User: The target is pullulanase from Bacillales: MLNFTSYTVDQIKDAFGILSGQRYEFMIDVEVEEDDELYTENGLYIRTLYLVDEEKTGILKYELIEKVTNRYIELELEEDELQAVESFCKEHVQDGAVK

The starting nanobody, numbered sequentially along its chain, is: EVQLVESGGGLVQPGGSLTLSCAASGFTSSDGDAAWYRQAPGKKRELVAGIFHGDVTVYDDSVKGRFTISRDNAKNSVYLQMNSLRAEDTAVYYCARGEELGKNVFRIVWGQGTLVTVSS

Co-folded model of the target and the binder:
Amino acid sequence: MLNFTSYTVDQIKDAFGILSGQRYEFMIDVEVEEDDELYTENGLYIRTLYLVDEEKTGILKYELIEKVTNRYIELELEEDELQAVESFCKEHVQDGAVK
Amino acid sequence: EVQLVESGGGLVQPGGSLTLSCAASGFTSSDGDAAWYRQAPGKKRELVAGIFHGDVTVYDDSVKGRFTISRDNAKNSVYLQMNSLRAEDTAVYYCARGEELGKNVFRIVWGQGTLVTVSS
């Protein structure tokens, strides 16, 4: 079970000006129980690219990253965990909008 | 100083395959936006494929299903796998990459190009 403790969100623009929709980069700090396979003593965050587009809205890519080392954790989120991340991004995406 | 070096061009028969490579040096990030463009004689340079933050890809309709853009961030390299090549794919292929100058501020750096000729 993922416990989201803090986050950042920023809008990402492409260098070529080609992509449609709005893309956001979330860095989401996560706590899990010590017996969870995702547990790491240094801590965990999820880097998530989130798309908002007329045709499609949702997660484009996510990465599990160990804090301090910034090493990628080569595990996958379970379906319910992925849904929790998506719901979190949807709820908070307005905080990254350029005004 | 940033640099892009393309390789892998050449002469190939219709239906054949080539892999283009683009090695980057001097860039501050290995996961920046990159693209392949091509220019046939007498034509403007046109987008072929792009790969963006989060490995989001786009393709020109004329190459969808035949070409695949990919990258290896550890080698700071971008690739274009070209399959089922046709005479109309004959062009000079250019690698392009965004150099980040600030948050969401870029300039485009171009390679010198590599010639692909599809002919029997």

Model: All structures and binding changes here come from a computational model assessing predicted interfaces, not from measurement.

User: Does the binder substitution pair p.Asp33His + p.Asp55Gln strengthen or weaken the complex?

Model: It is predicted to weaken it. Binder Asp33 in CDR1 hydrogen-bonds to the backbone of target Ala15, and Asp55 in CDR2 forms a salt bridge with target Lys61. The variant has no reliable placement, and losing either carboxylate could be responsible.

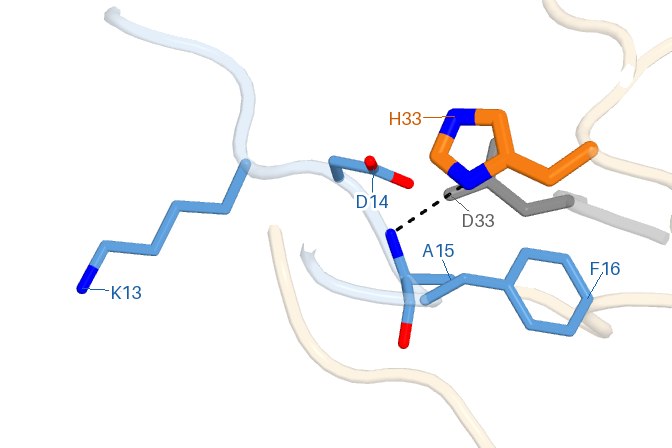
The p.Asp33His site, with the old side chain gray, the new one orange, and target Lys13, Asp14, Ala15 and Phe16 blue. These views use one predicted model apiece and draw its polar contacts as dashes; the discussion ignores those that don't recur across predictions.

User: Would swapping the current lead for the p.Ile108Phe variant improve our hit?

Model: No, the model indicates a setback. Binder Ile108 in CDR3 rests against target Ala15 and Phe16. With phenylalanine the binding arrangement is uncertain, perhaps because the ring is too bulky there.

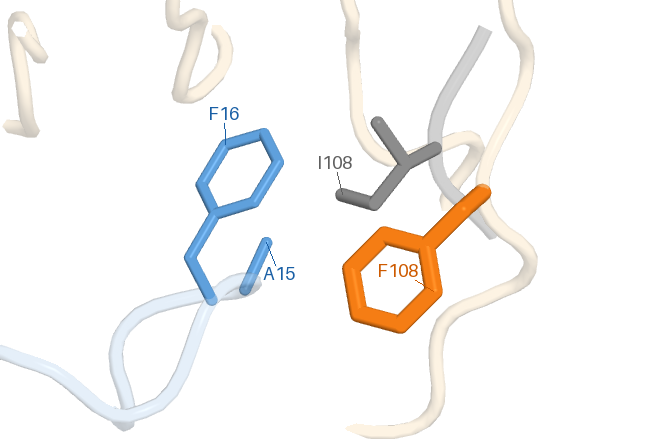
The p.Ile108Phe site with target Ala15 and Phe16.

User: Would the nanobody bind better or worse after p.Asn104Phe?

Model: Worse, by prediction. Binder Asn104 in CDR3 hydrogen-bonds to the backbone of target Gln11 and Lys13. Phenylalanine cannot make those bonds, which may matter in this particular design, though the variant's placement is too uncertain to tell.

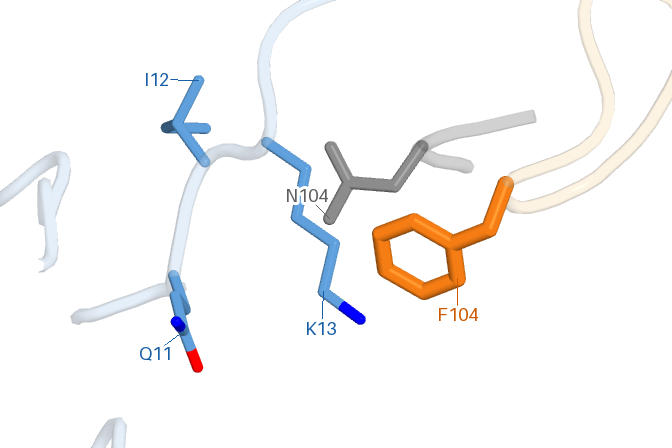
The p.Asn104Phe variant overlaid on the earlier pose, with target Gln11, Ile12 and Lys13.

User: With p.Asp33Val + p.His53Tyr, is binding tightened or loosened?

Model: Greatly loosened, by the look of the model. Valine gives up binder Asp33's hydrogen bond, while tyrosine replaces CDR2's His53, which touches target Ile12 and hydrogen-bonds to Glu25 and Arg47. No dependable structure emerges, and the two effects cannot be separated.

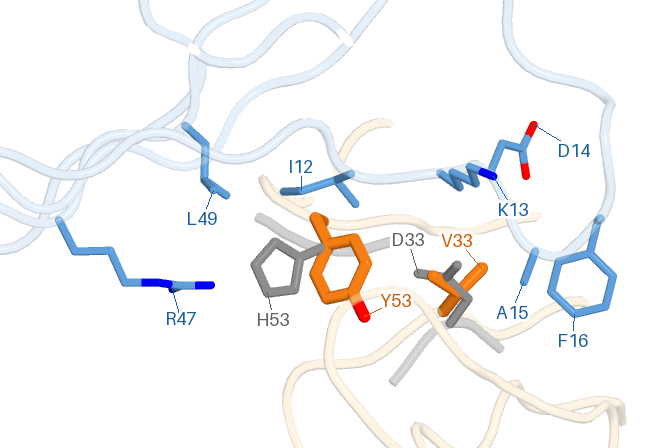
The p.Asp33Val + p.His53Tyr sites with target Ile12 through Phe16, Arg47 and Leu49.

User: Does p.His53Lys + p.Gly54Phe strengthen or weaken the complex?

Model: It greatly strengthens the predicted complex, and this variant becomes the current lead. Binder Lys53 trades histidine's contacts for a salt bridge with target Glu25. Binder Gly54 only grazes the target, whereas Phe54 lies across its strand residues Glu25, Arg47, Thr48, Leu49, Lys61 and Glu63, with a backbone hydrogen bond to Lys61. Charge pairing and ring burial plausibly both help, but neither is isolated. Binder Glu100 also gains a salt bridge with target Lys13.

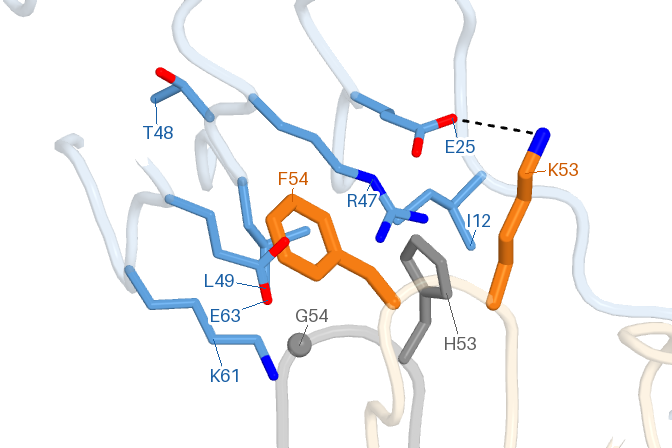
The p.His53Lys + p.Gly54Phe sites with target Glu25, Arg47, Leu49 and Lys61.

User: Would replacing the current lead with its p.Lys53Arg + p.Phe54Ile variant be an improvement?

Model: No, a computed setback. Binder Arg53 keeps the charge but loses the bridge to target Glu25. Binder Ile54 meets target Ile12, Arg23 and Leu49, covering less of the strands. New salt bridges elsewhere apparently do not compensate.

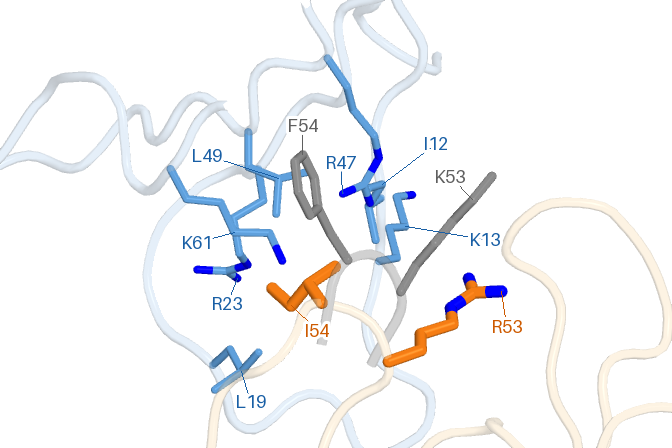
The p.Lys53Arg + p.Phe54Ile sites with target Ile12, Lys13, Arg23 and Leu49.

User: Would binding be better or worse after p.Phe54Ser + p.Gly98Asp?

Model: Much worse, the model suggests, and without a settled pose. Serine is too small to replace binder Phe54's broad contact. CDR3's Gly98 skims target Ala15 and Phe16, a nonpolar spot that may not suit aspartate. Either could explain the loss.

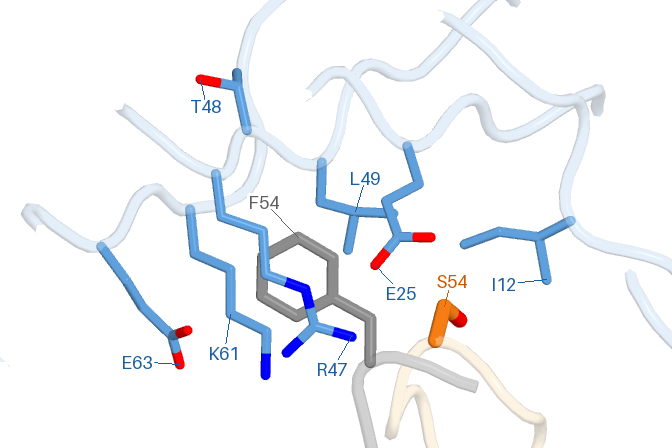
The p.Phe54Ser substitution overlaid on the earlier pose, with target Glu25, Arg47, Leu49 and Lys61.

User: With p.Glu100Tyr, is binding tightened or loosened?

Model: Tightened, according to the prediction, so this becomes the current lead. Binder Glu100 in CDR3 pairs with target Lys13, whereas Tyr100 makes no consistent target contact. Binder Phe52 also loses touch with target Phe16. The contacts do not explain the gain.

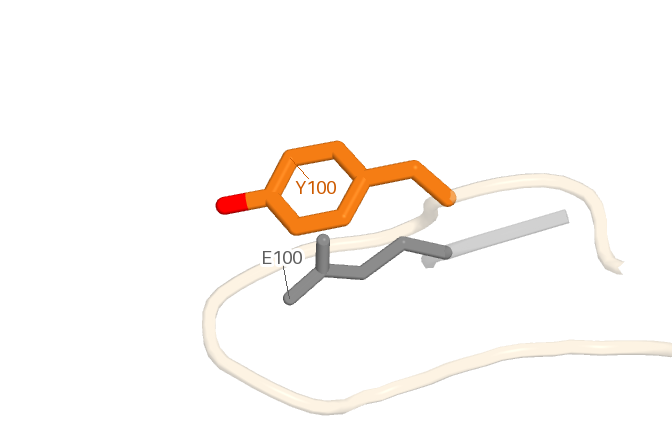
The p.Glu100Tyr site, with the old binder overlaid on the new pose and no target residue close enough to draw.

User: Does p.Phe52Asn + p.Gly98Phe strengthen or weaken the complex?

Model: It sharply weakens the modelled complex, leaving its geometry unclear. Binder Phe52 in CDR2 sits against target Asp14, Ile18 and Leu19. Asparagine may sacrifice that largely hydrophobic contact, while a ring at binder position 98 may crowd target Ala15 and Phe16.

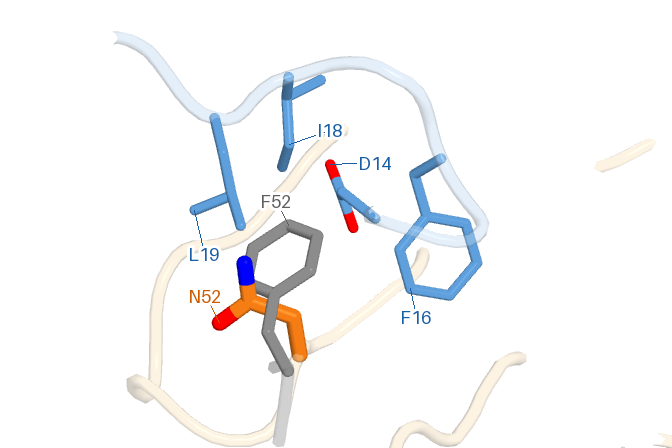
The p.Phe52Asn site with target Asp14, Phe16, Ile18 and Leu19.

User: Would adopting p.Asp33Tyr + p.Asn104Lys improve our hit?

Model: No, a large predicted setback. Binder Asp33 and Asn104 both hydrogen-bond to the backbone of the target's loop. Longer side chains may disrupt that fit, but there is no trustworthy pose to confirm it.

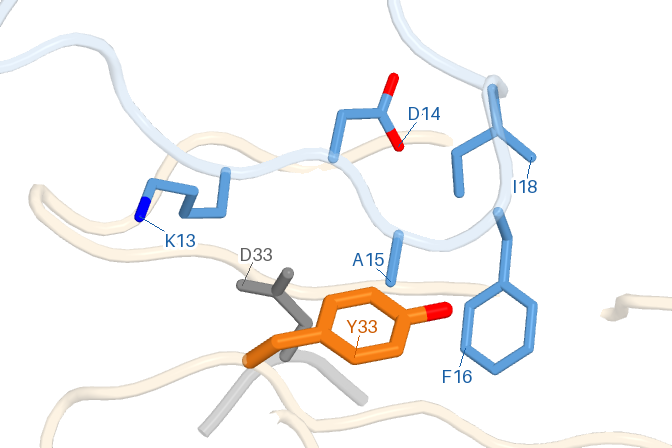
The p.Asp33Tyr site with target Lys13 through Phe16 and Ile18.

User: Would the nanobody bind better or worse after p.Tyr100Lys + p.Asn104Phe?

Model: Better, as modelled, making this the current lead. Binder Lys100, like tyrosine, has no stable target partner. Binder Phe104 exchanges asparagine's hydrogen bonds for packing against target Gln11, Lys13 and Val98. Since p.Asn104Phe alone hurts the starting design, its effect may depend on the intervening substitutions, or the gain may come from Lys100.

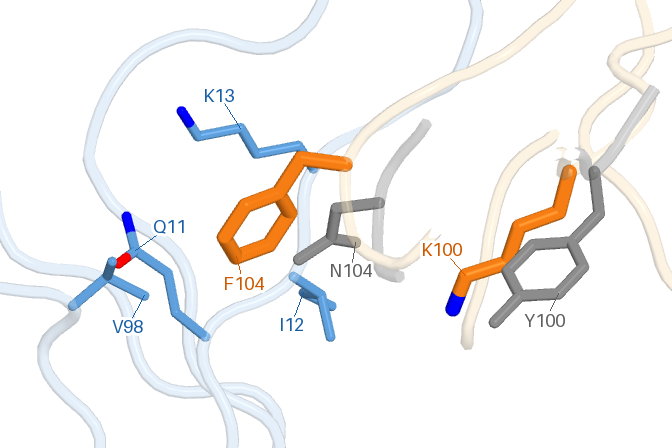
The p.Tyr100Lys + p.Asn104Phe sites with target Gln11, Ile12, Lys13 and Val98.

User: With p.Phe52Arg + p.Ala96Tyr, is binding tightened or loosened?

Model: Greatly loosened in the prediction, with no clear docking arrangement. Arginine brings a charge where binder Phe52 meets target Ile18 and Leu19, and tyrosine adds bulk where CDR3's Ala96 meets target Phe16. Either may fit poorly.

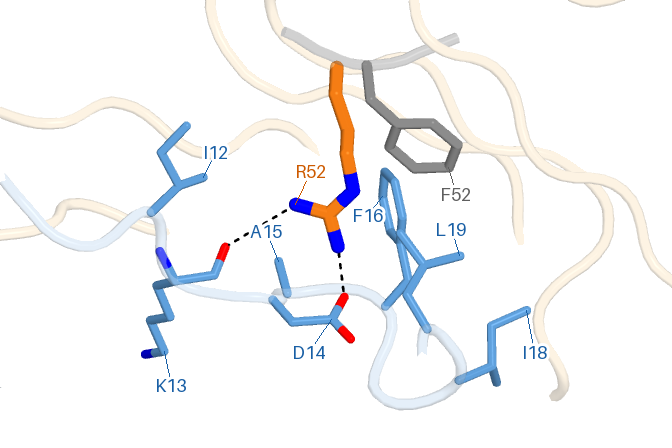
The p.Phe52Arg site with target Ile12 through Phe16, Ile18 and Leu19.

User: Does p.Phe54Val + p.Val58Thr strengthen or weaken the complex?

Model: It is expected to weaken it greatly. Binder Val54 still reaches the target's strands but loses Glu25, Thr48 and the backbone hydrogen bond to Lys61. In CDR2, Val58 presses against target Ile18, which the more polar Thr58 hardly reaches. Poorer packing at either site could account for this.

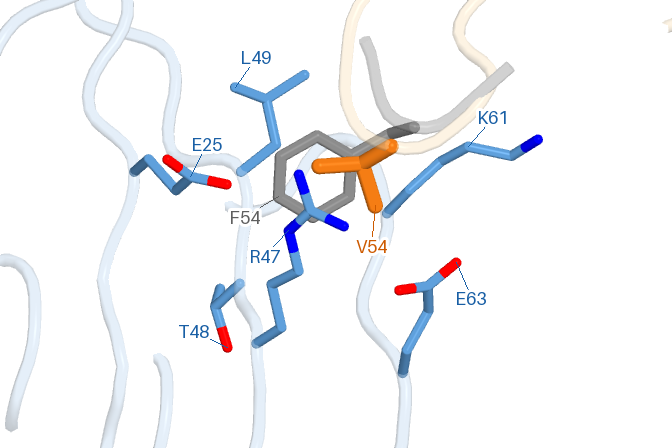
The p.Phe54Val site with target Glu25, Arg47, Thr48, Leu49, Lys61 and Glu63.

User: Would the p.Phe52Ile + p.Arg97Lys variant improve on the current lead?

Model: No, a major computed setback. Binder Ile52 keeps target Asp14 and Leu19 but loses Ile18, while CDR3 position 97 only brushes target Phe16 before and after. The ring's reach may matter, although this trial does not isolate it.

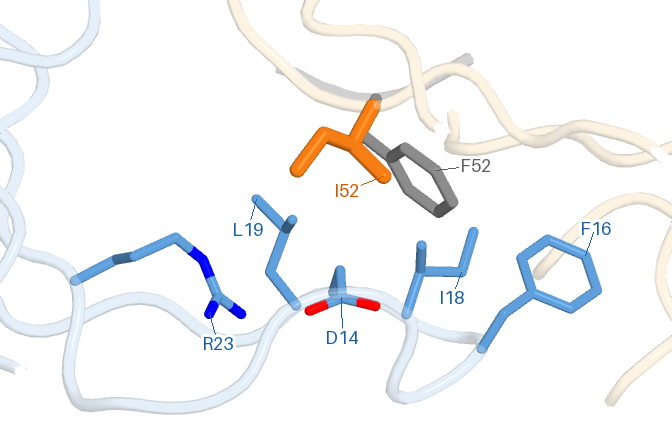
The p.Phe52Ile site with target Asp14, Phe16, Ile18, Leu19 and Arg23.

User: Would binding be better or worse after p.Phe52Pro?

Model: Far worse, by prediction, and the binder cannot be placed reliably. Proline removes the aromatic ring lying against target Asp14, Ile18 and Leu19, and its constrained backbone may also distort CDR2.

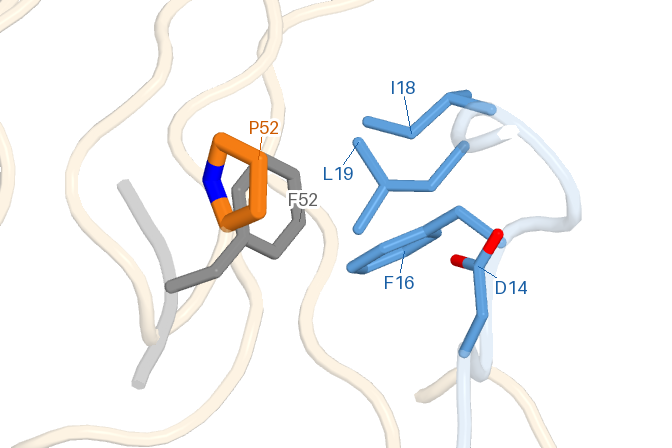
The p.Phe52Pro site with target Asp14, Phe16, Ile18 and Leu19.

User: With p.Asp33Met, is binding tightened or loosened?

Model: Greatly loosened, going by the model. Binder Met33 removes a negative charge near target Asp14 and touches Lys13 through Phe16, but loses the hydrogen bond to Ala15. Binder Asp55 also loses its backbone bond to target Lys61. These polar links seem to matter more than relieving charge repulsion.

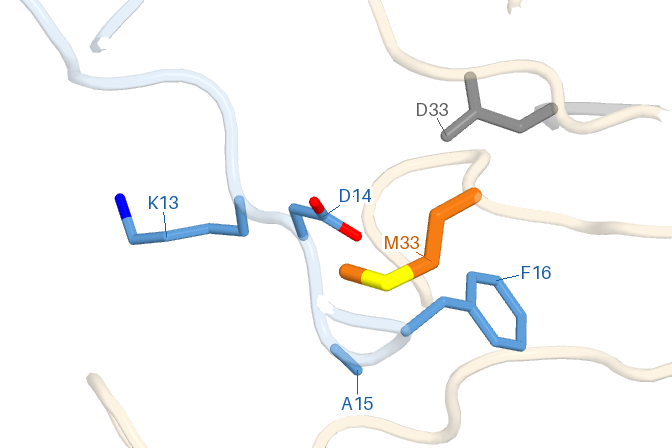
The p.Asp33Met site with target Lys13 through Phe16.

User: Does p.Phe52Tyr + p.Phe104Met strengthen or weaken the complex?

Model: It greatly weakens the predicted complex. Binder Tyr52 gains a hydrogen bond to target Asp14 and contact with Phe16, but loses Ile18. Binder Met104 keeps target Lys13 and Val98 but loses Gln11. The new contacts apparently cannot offset one or both losses.

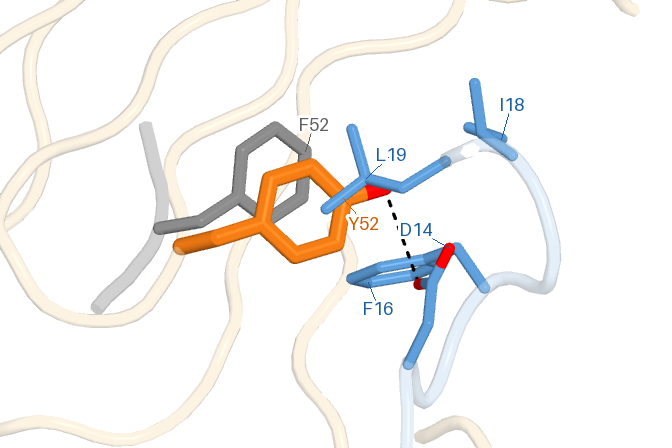
The p.Phe52Tyr site with target Asp14, Phe16, Ile18 and Leu19.

User: Would switching to the p.Ala34Met + p.Gly98Phe variant improve our hit?

Model: No, a large setback is predicted. Binder Ala34 in CDR1 and Gly98 both sit at the edge of contact with target Phe16. Enlarging them may crowd that residue or disturb the binder's loops, though the variant's pose is unresolved.

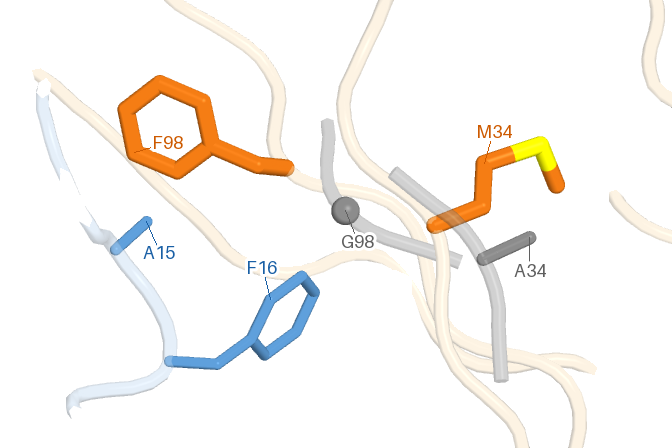
The p.Ala34Met + p.Gly98Phe sites with target Ala15 and Phe16.

User: Which design comes out best overall?

Model: The one carrying p.His53Lys + p.Gly54Phe + p.Glu100Lys + p.Asn104Phe, which has a confidently modelled interface and is predicted to bind far better than the start: EVQLVESGGGLVQPGGSLTLSCAASGFTSSDGDAAWYRQAPGKKRELVAGIFKFDVTVYDDSVKGRFTISRDNAKNSVYLQMNSLRAEDTAVYYCARGEKLGKFVFRIVWGQGTLVTVSS

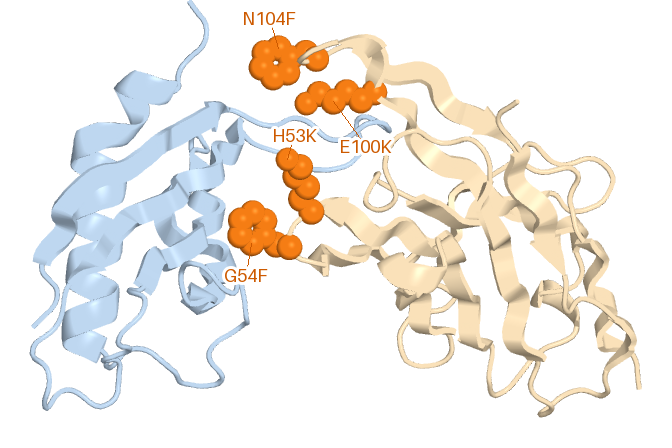
The whole final complex, with the target pale blue, the binder pale orange and side chains differing from the start as orange spheres.

User: What does this target want from a binder?

Model: The predictions favor gripping both its loop around Phe16 and the neighboring strands. On the strands, they favor an aromatic ring at binder position 54, beside a Lys53 that pairs with target Glu25.

On the loop, they favor binder Phe52 and Val58 against target Ile18, and binder Asp33 accepting a backbone hydrogen bond from target Ala15. Binder Ala35, Tyr37, Ala96 and Ile108 give target Phe16 a hydrophobic seat. Binder Phe104 is favored only in combination, alongside Lys100 and the altered CDR2.

They disfavor extra bulk around target Phe16, smaller side chains at binder position 54, and replacing binder Asp33 or Phe52, although much of that evidence comes from paired substitutions.